# Nanobody replacements against the CTO1 family protein C17G9.12c

The starting design was a 118-residue nanobody modelled against the CTO1 family protein C17G9.12c of Schizosaccharomyces pombe. All structures and outcomes here are computed predictions, plausible but untested by experiment.

Target sequence: MLYIVDFDETITTYDTIHLLAEAVNKPEEWSVISDKYWQEYLAWREALPHSTTLTSYLPLLGGSRYLEEASIKRIEKSQYFSGLSEGALDNIVQLITLRAGFVEFINALVPDLRVSKTIFHVLSVNWSARVIEQTLLHHTDLTADLLCVHANDFDFDTSTNTTNGRILARNASSLLMNSTDKVREFRRIVQTDAVSSPLNVVYIGDSPTDFGCLQISPISILMRSNQKYYDILSRFEDVQLVDISEFPVQKAVPGKKIIYTCSDWCAIQKAFLA

Starting design: EVQLVESGGGLVQPGGSLRLSCAASGFTVSSNYMSWVRQAPGKGLEWIGRIYTSGSTSYNPSLKSLVTISRDNSKNTLYLQMNSLRAEDTATYYCARSQWMRTGSDYWGQGTTVTVSS

Here is the predicted structure of the unmutated complex.
Amino acid sequence: MLYIVDFDETITTYDTIHLLAEAVNKPEEWSVISDKYWQEYLAWREALPHSTTLTSYLPLLGGSRYLEEASIKRIEKSQYFSGLSEGALDNIVQLITLRAGFVEFINALVPDLRVSKTIFHVLSVNWSARVIEQTLLHHTDLTADLLCVHANDFDFDTSTNTTNGRILARNASSLLMNSTDKVREFRRIVQTDAVSSPLNVVYIGDSPTDFGCLQISPISILMRSNQKYYDILSRFEDVQLVDISEFPVQKAVPGKKIIYTCSDWCAIQKAFLA
Amino acid sequence: EVQLVESGGGLVQPGGSLRLSCAASGFTVSSNYMSWVRQAPGKGLEWIGRIYTSGSTSYNPSLKSLVTISRDNSKNTLYLQMNSLRAEDTATYYCARSQWMRTGSDYWGQGTTVTVSS
């Protein structure tokens, strides 16, 4: 089994990106950056047409690229994330809690990971691949050689051992900012592992940034972090939502993508590792 | 279940004051970025202001002197205080939960209508 998994609110209980900004502790500078993003987002959202299918919705989500790029450029120009030590980033790990059943699930998977019977990847729009890695290494039996994180990361100035204010892609061809970027990197991961092994592919995510990967993955799981995201998918004519307890569905409805749903990792473990 | 329920709208005279409420359930208001947004009839969305997890607030500069955002963490409720209301303040008022860098992940209430008329 090839697992490709979102981080924020899929593995973690809560979104963690705001913790990165709060660790800098310059709230007035942050509000200028964040408010500008929100205003641009509101204008983009107002211009969105109605969509009755996931297939037609995904290009609309991809249309957010310009405002996501503008936001990253504002962050870098302001140097907001300059001067963070590795220790400051590692302290954020102490604030992160994991969704119920994840530790048990991943620790049960480790023997198969060691023999390459299973492969585990994280695919995220988060800004700190370091925080993702340290969170997983701290809370689970994973070792660095068993884990691959595809996300953004803070660049470091080697002369000061602190961040230099830039956000770069890590284990990705370019920055990961939206659903289209996640699909690009999902396909790259699958193509690499499909050459190496005939594994079945599972994508697990919780939010609209995951919807592109949920559409194209052979096995797709929505972690129910928020009823709104479930409701969005449930309205689409080309989507069938099915509780993970019914995995595997024997007969799909023609013209509909099956997306399995669950509320925790205990349900995934029962369906896949029983 | 995530829910946002706005209340406190209605008819108010010009020059009056009104406090809108947004009752949240299924998540913690103080752990999220929360916003007020309005839409006048036939017009686009207008951002009013935002409250951060720290409790710091920010406002649309054109409205800054007229509005105050607050929250009551014990009631999990967001507030918008509006003063010196005018006819141009007639709109549907929404509270929204927004997450940063997660396009399409915002959540909105149904809105409450404020009509400013003599």

Numbering is sequential along each chain, not by an antibody scheme. The binder's framework residues V37, W47 and W108 lay against the target helix carrying W38 and L42. In CDR3, W100 and M101 touched target W127, R102 formed salt bridges with target E9, D15 and D206, and D106 paired with target R45 and K228.

Trial 1. Following M101Y and T103M in CDR3, the target was predicted to be bound far worse than by the starting design. Binder M101 had rested on target E68 and W127, and T103 had hydrogen-bonded to target S64 and E68. The variant could not be placed reliably, so loss of the threonine hydroxyl is only a possible cause.

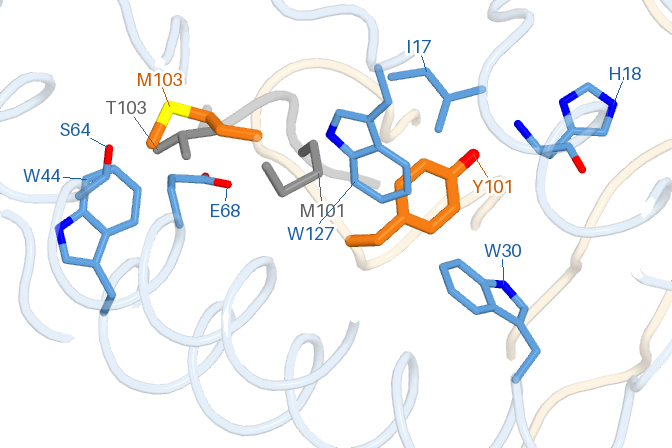
T103M and M101Y, with old side chains in gray, new ones in orange, and target residues including W44, S64, E68 and W127 in blue. Only one of the repeated predictions is pictured each time, with dashes for its possible hydrogen bonds; the text follows the consensus of the predictions, so the two can differ.

Trial 2. Under M101Y and T103Y, the modelled interface became far weaker. Y101 lay against target I17, V125 and W127, while Y103 met target N178 and T209 and made neither of threonine's hydrogen bonds. With trial 1, this suggested that position 103 tolerated bulk poorly, although it was never changed alone.

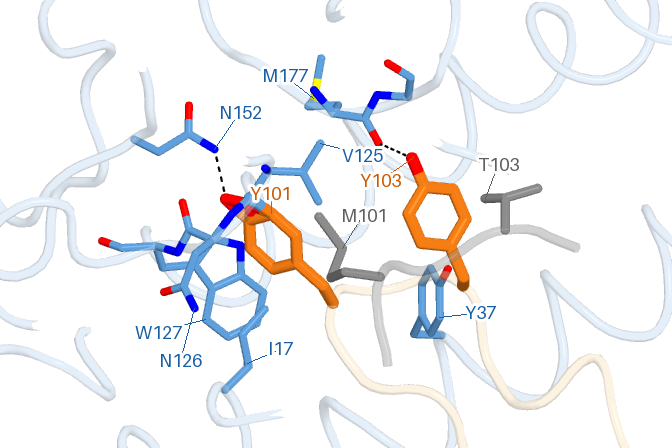
T103Y and M101Y with target I17, V125, W127 and N178.

Trial 3. As for M101Y and S105A, the binder was expected to bind about as well as before, and the starting design was kept. Y101 settled among target W30, Y37 and W127 and hydrogen-bonded to target S34. A105 preserved serine's packing and backbone hydrogen bond with target Y229, neither of which needs a side-chain hydroxyl.

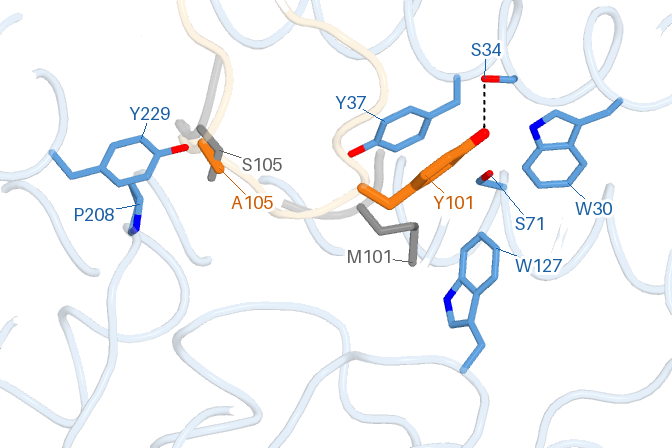
M101Y and S105A with target W30, S34, Y37, W127 and Y229.

Trial 4. With T53S in CDR2 and M101Y, predicted affinity was diminished versus the starting design. S53 kept the hydrogen bond to target E22. Y101 hydrogen-bonded to target D15 and touched I17, V125 and W127, while binder T103 lost its packing against target Y41. These contacts did not show which replacement was responsible.

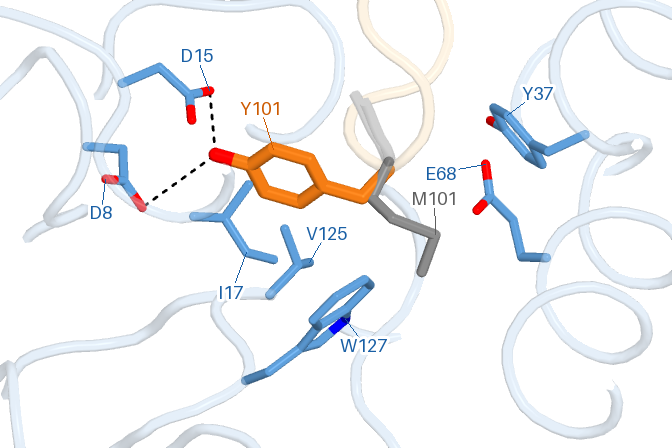
M101Y with target D15, I17, V125 and W127.

Trial 5. When it came to W100Y and M101Y, predicted binding got better, and both were carried forward. Y100 kept tryptophan's contacts with target W30, S34, Y37 and W127, and Y101 exchanged target E68 for S71 and I75 while staying on W127. Both tyrosines hydrogen-bonded to target S71, so the pair probably helped by adding polar contacts while preserving aromatic packing.

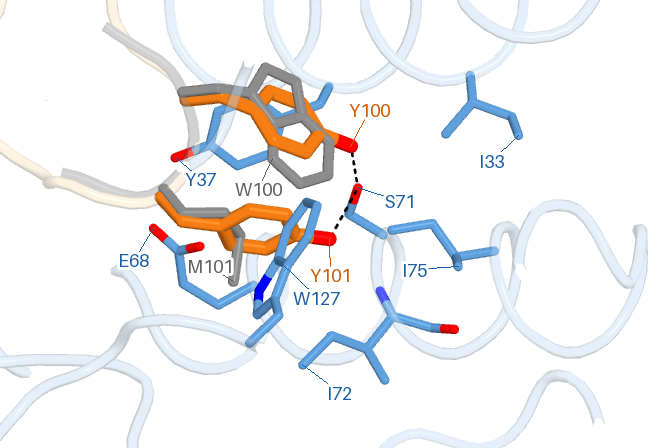
W100Y and M101Y with target Y37, S71, I75 and W127.

Trial 6. Following Q99P and Y100W, the target was predicted to be bound slightly worse than by the best design so far. P99 rested on target W38 and Y41, whereas glutamine had only grazed the surface. However, W100 lacked the hydrogen bond to target S71, binder Y101 left target W127, and binder R102 lost its bonds to target D206 and S207. New packing may have partly offset these losses.

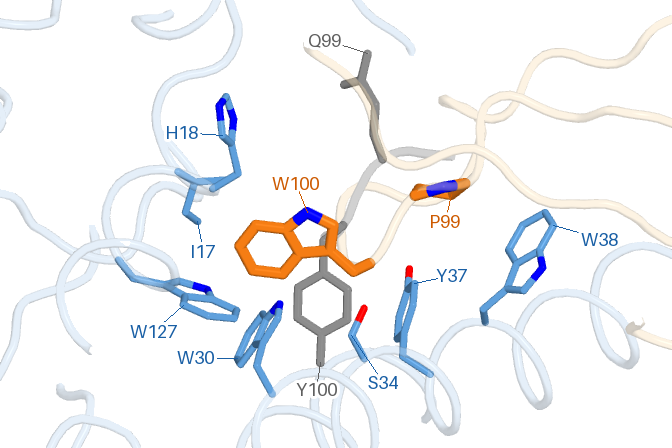
Y100W and Q99P with target I17, H18, W30, W38 and W127.

Trial 7. Under R97A, Q99R and Y100W, the computed interface became far weaker. R99 gained a salt bridge to target E9, but A97 lost arginine's faint contacts with target N226 and Y229, and W100 again made no bond to target S71. These modest changes did not explain so large a drop.

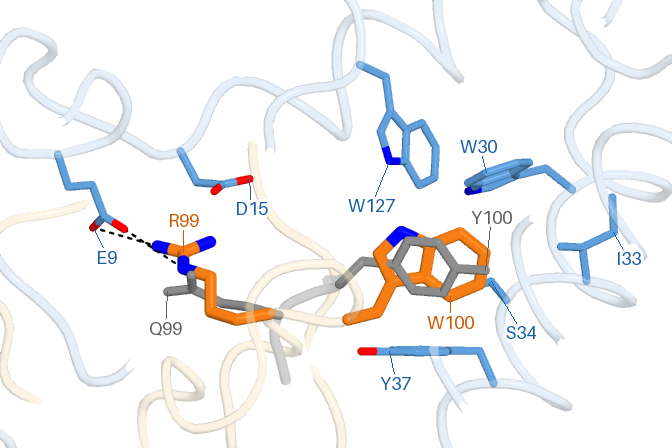
Y100W and Q99R with target E9, D15, W30, Y37 and W127.

Trial 8. As for N32H in CDR1 with Q99H and Y100W, the binder ended up with far worse predicted binding. Binder N32 had made no lasting target contact, and Q99 only glancing ones. The histidines may have disturbed the loops themselves, but the model gave no dependable arrangement of the complex to inspect.

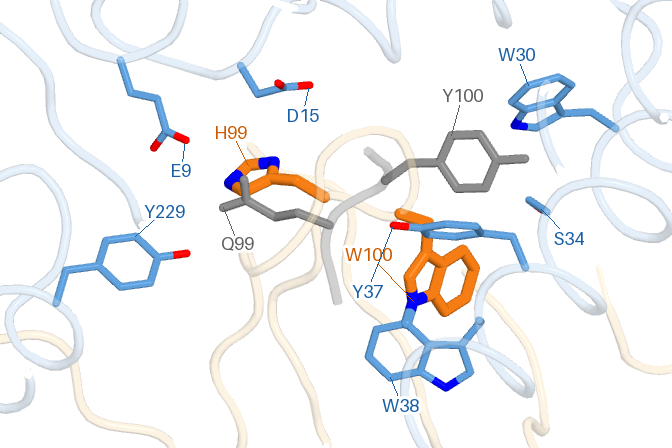
Y100W and Q99H with target E9, D15, W30, Y37 and Y229.

Trial 9. With S35H and Y100W, predicted affinity was greatly diminished versus the best design so far, and the binder's placement was uncertain. Binder S35 had sat against target W38 and hydrogen-bonded to it. Because Y100W had accompanied only a slight loss in trial 6, crowding of W38 by the larger histidine seemed the likelier cause.

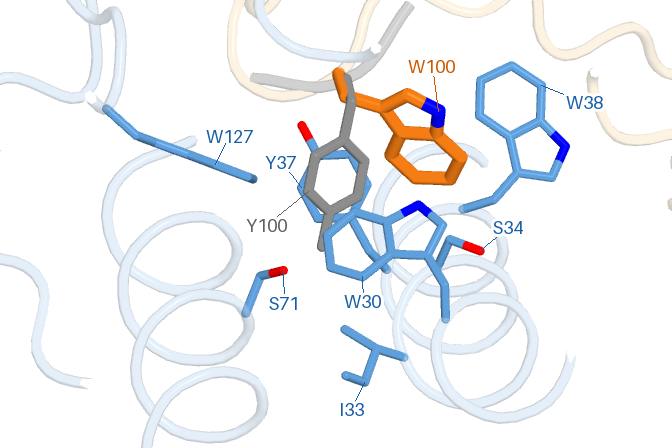
Y100W with target W30, S34, Y37, W38 and S71.

Trial 10. When it came to S54K, S56R, K64Q, Y100W and Y101F, modelled binding got slightly better, and all five were carried forward. In CDR2, where serine had only brushed target P27, the longer, positive R56 formed a salt bridge with target E28 and a hydrogen bond with target S31. Binder K54 and Q64 made no stable contact. Both tyrosine bonds to target S71 disappeared, but F101 took over the patch of target W30, S34, Y37 and W127 as W100 moved toward target D15 and H18. The new charge pair may have compensated, though no replacement was isolated.

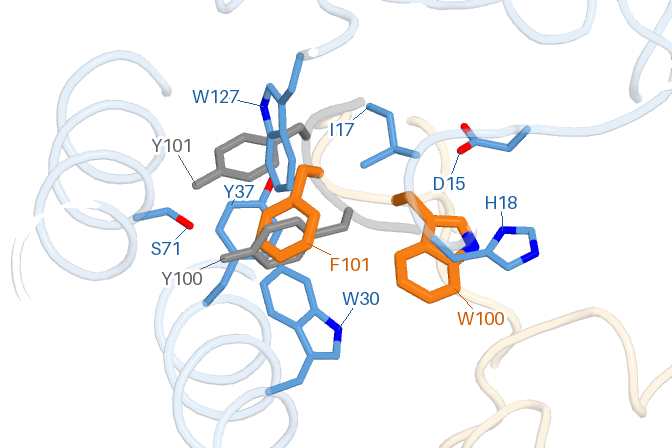
Y101F and Y100W with target D15, H18, W30, Y37 and W127.

Trial 11. Following S98D, W100V and R102S, the target was predicted to be bound better than by the best design so far, and all three were kept. D98 stayed against target W38, and V100 touched target W30 and S34. S102 gave up arginine's salt bridges, instead hydrogen-bonding through its backbone to target Y37 and E68 and also bonding to the backbone of target M177. Binder F101 shifted toward target I17, I72 and V125, and CDR1 gained contacts with target H18 and E22. The smaller side chains at 100 and 102 may have let CDR3 settle into a closer fit.

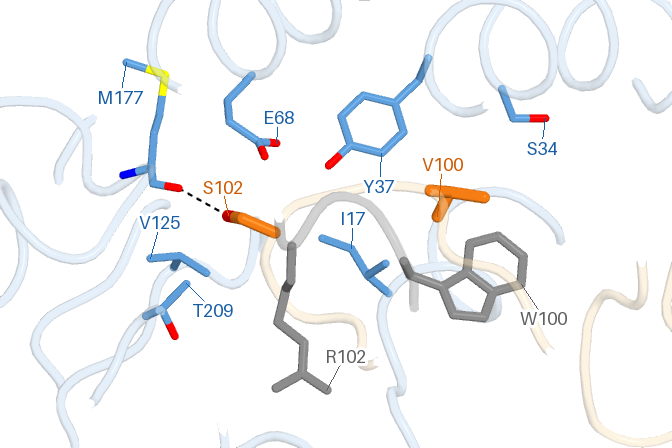
R102S and W100V with target S34, Y37, E68 and M177.

Trial 12. Under Q64K, F101W and S105K, the predicted interface became weaker. Position 64 still had no lasting target contact. W101 kept target I17 and W127 but lost phenylalanine's packing with E68, I72, V125 and M177. K105 gained salt bridges to target E9 and D206, while binder Y33 lost contact with target E22. The larger ring may have fitted this mostly hydrophobic site less well, though the lysine could also have displaced the loop.

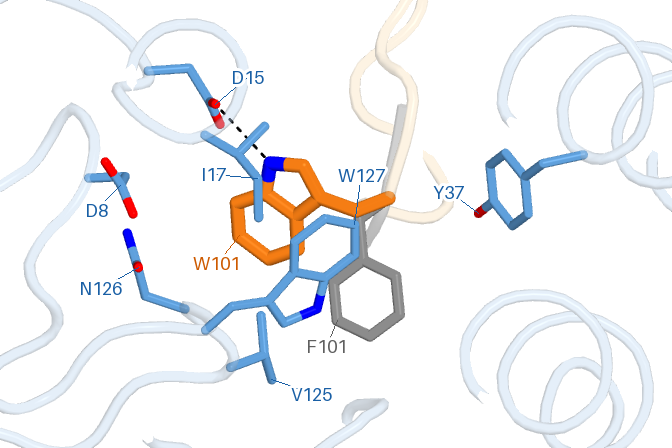
F101W with target I17, Y37, V125 and W127.

Trial 13. As for D106M, the binder was expected to bind far worse, and no trustworthy model of the complex emerged. Binder D106 had formed salt bridges with target R45 and K228 and a hydrogen bond with target Y41. Uncharged methionine cannot stand in for that carboxylate, which probably explains the loss from this single replacement.

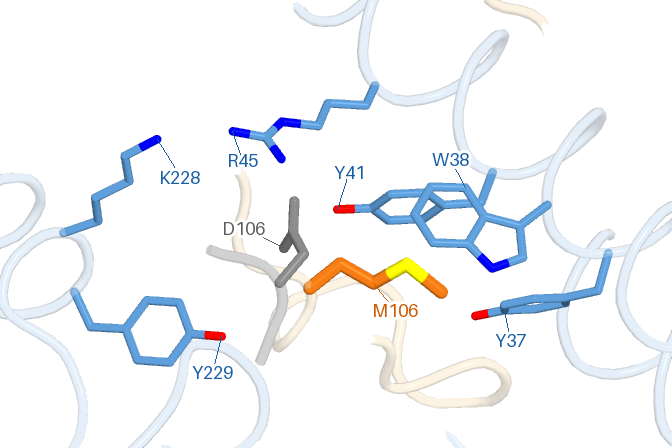
D106M with target W38, Y41, R45 and K228.

Trial 14. With A96V, predicted affinity was about the same as in the best design so far, and the replacement was not kept. Valine pressed against target W38, which alanine had scarcely reached, but binder S31 and Y33 lost their hydrogen bonds to target H18 and E22, respectively. The gains and losses may have cancelled.

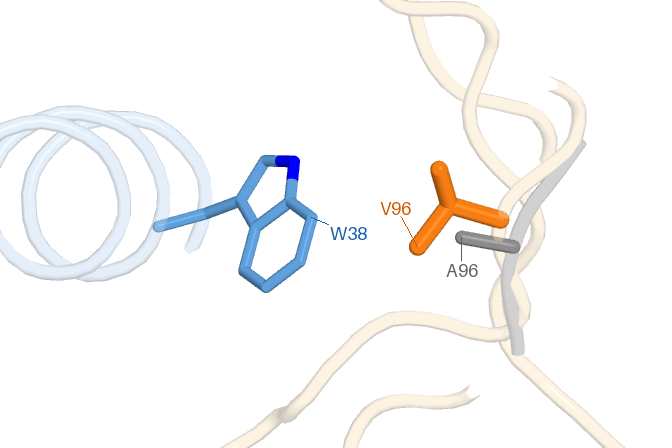
A96V with target W38.

The best design overall came from trial 11 and was predicted to bind far better than the starting design, with a confidently modelled interface. Relative to the start, it carried S54K, S56R, K64Q, S98D, W100V, M101F and R102S.

Final design: EVQLVESGGGLVQPGGSLRLSCAASGFTVSSNYMSWVRQAPGKGLEWIGRIYTKGRTSYNPSLQSLVTISRDNSKNTLYLQMNSLRAEDTATYYCARDQVFSTGSDYWGQGTTVTVSS

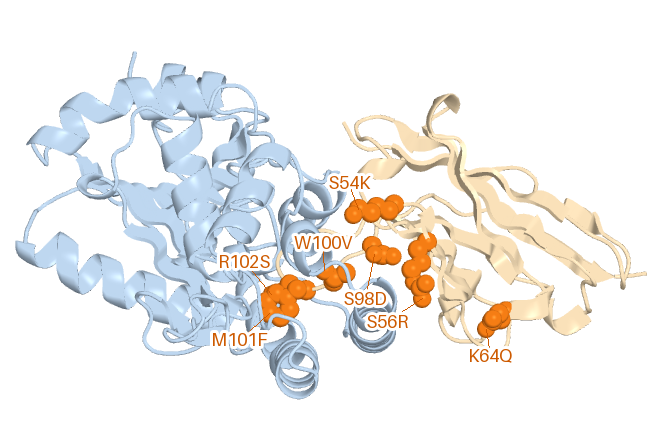
The final complex, with the target in pale blue, the binder in pale orange, and side chains that differ from the start as orange spheres.

For this target, the predictions favor a binder that covers the helix around target W38 and L42 with hydrophobic side chains, here the unvaried V37, W47 and W108. Beside them they favor a small polar residue at binder position 35 and, most clearly, aspartate at 106 to meet target R45 and K228. At the edge of the site, arginine at binder position 56 suits target E28.

In CDR3, where the evidence came mostly from combined replacements, the predictions favor phenylalanine at 101 against target I17, I72, V125, W127 and M177, flanked by compact residues: valine at 100, serine at 102 and threonine at 103. They argue against bulk at binder positions 35 or 103, loss of the charge at 106 and, less certainly, tryptophan at 101. Salt bridges to target E9 and D206 were no guarantee of better predicted binding, and a loop that fits closely appeared to matter more.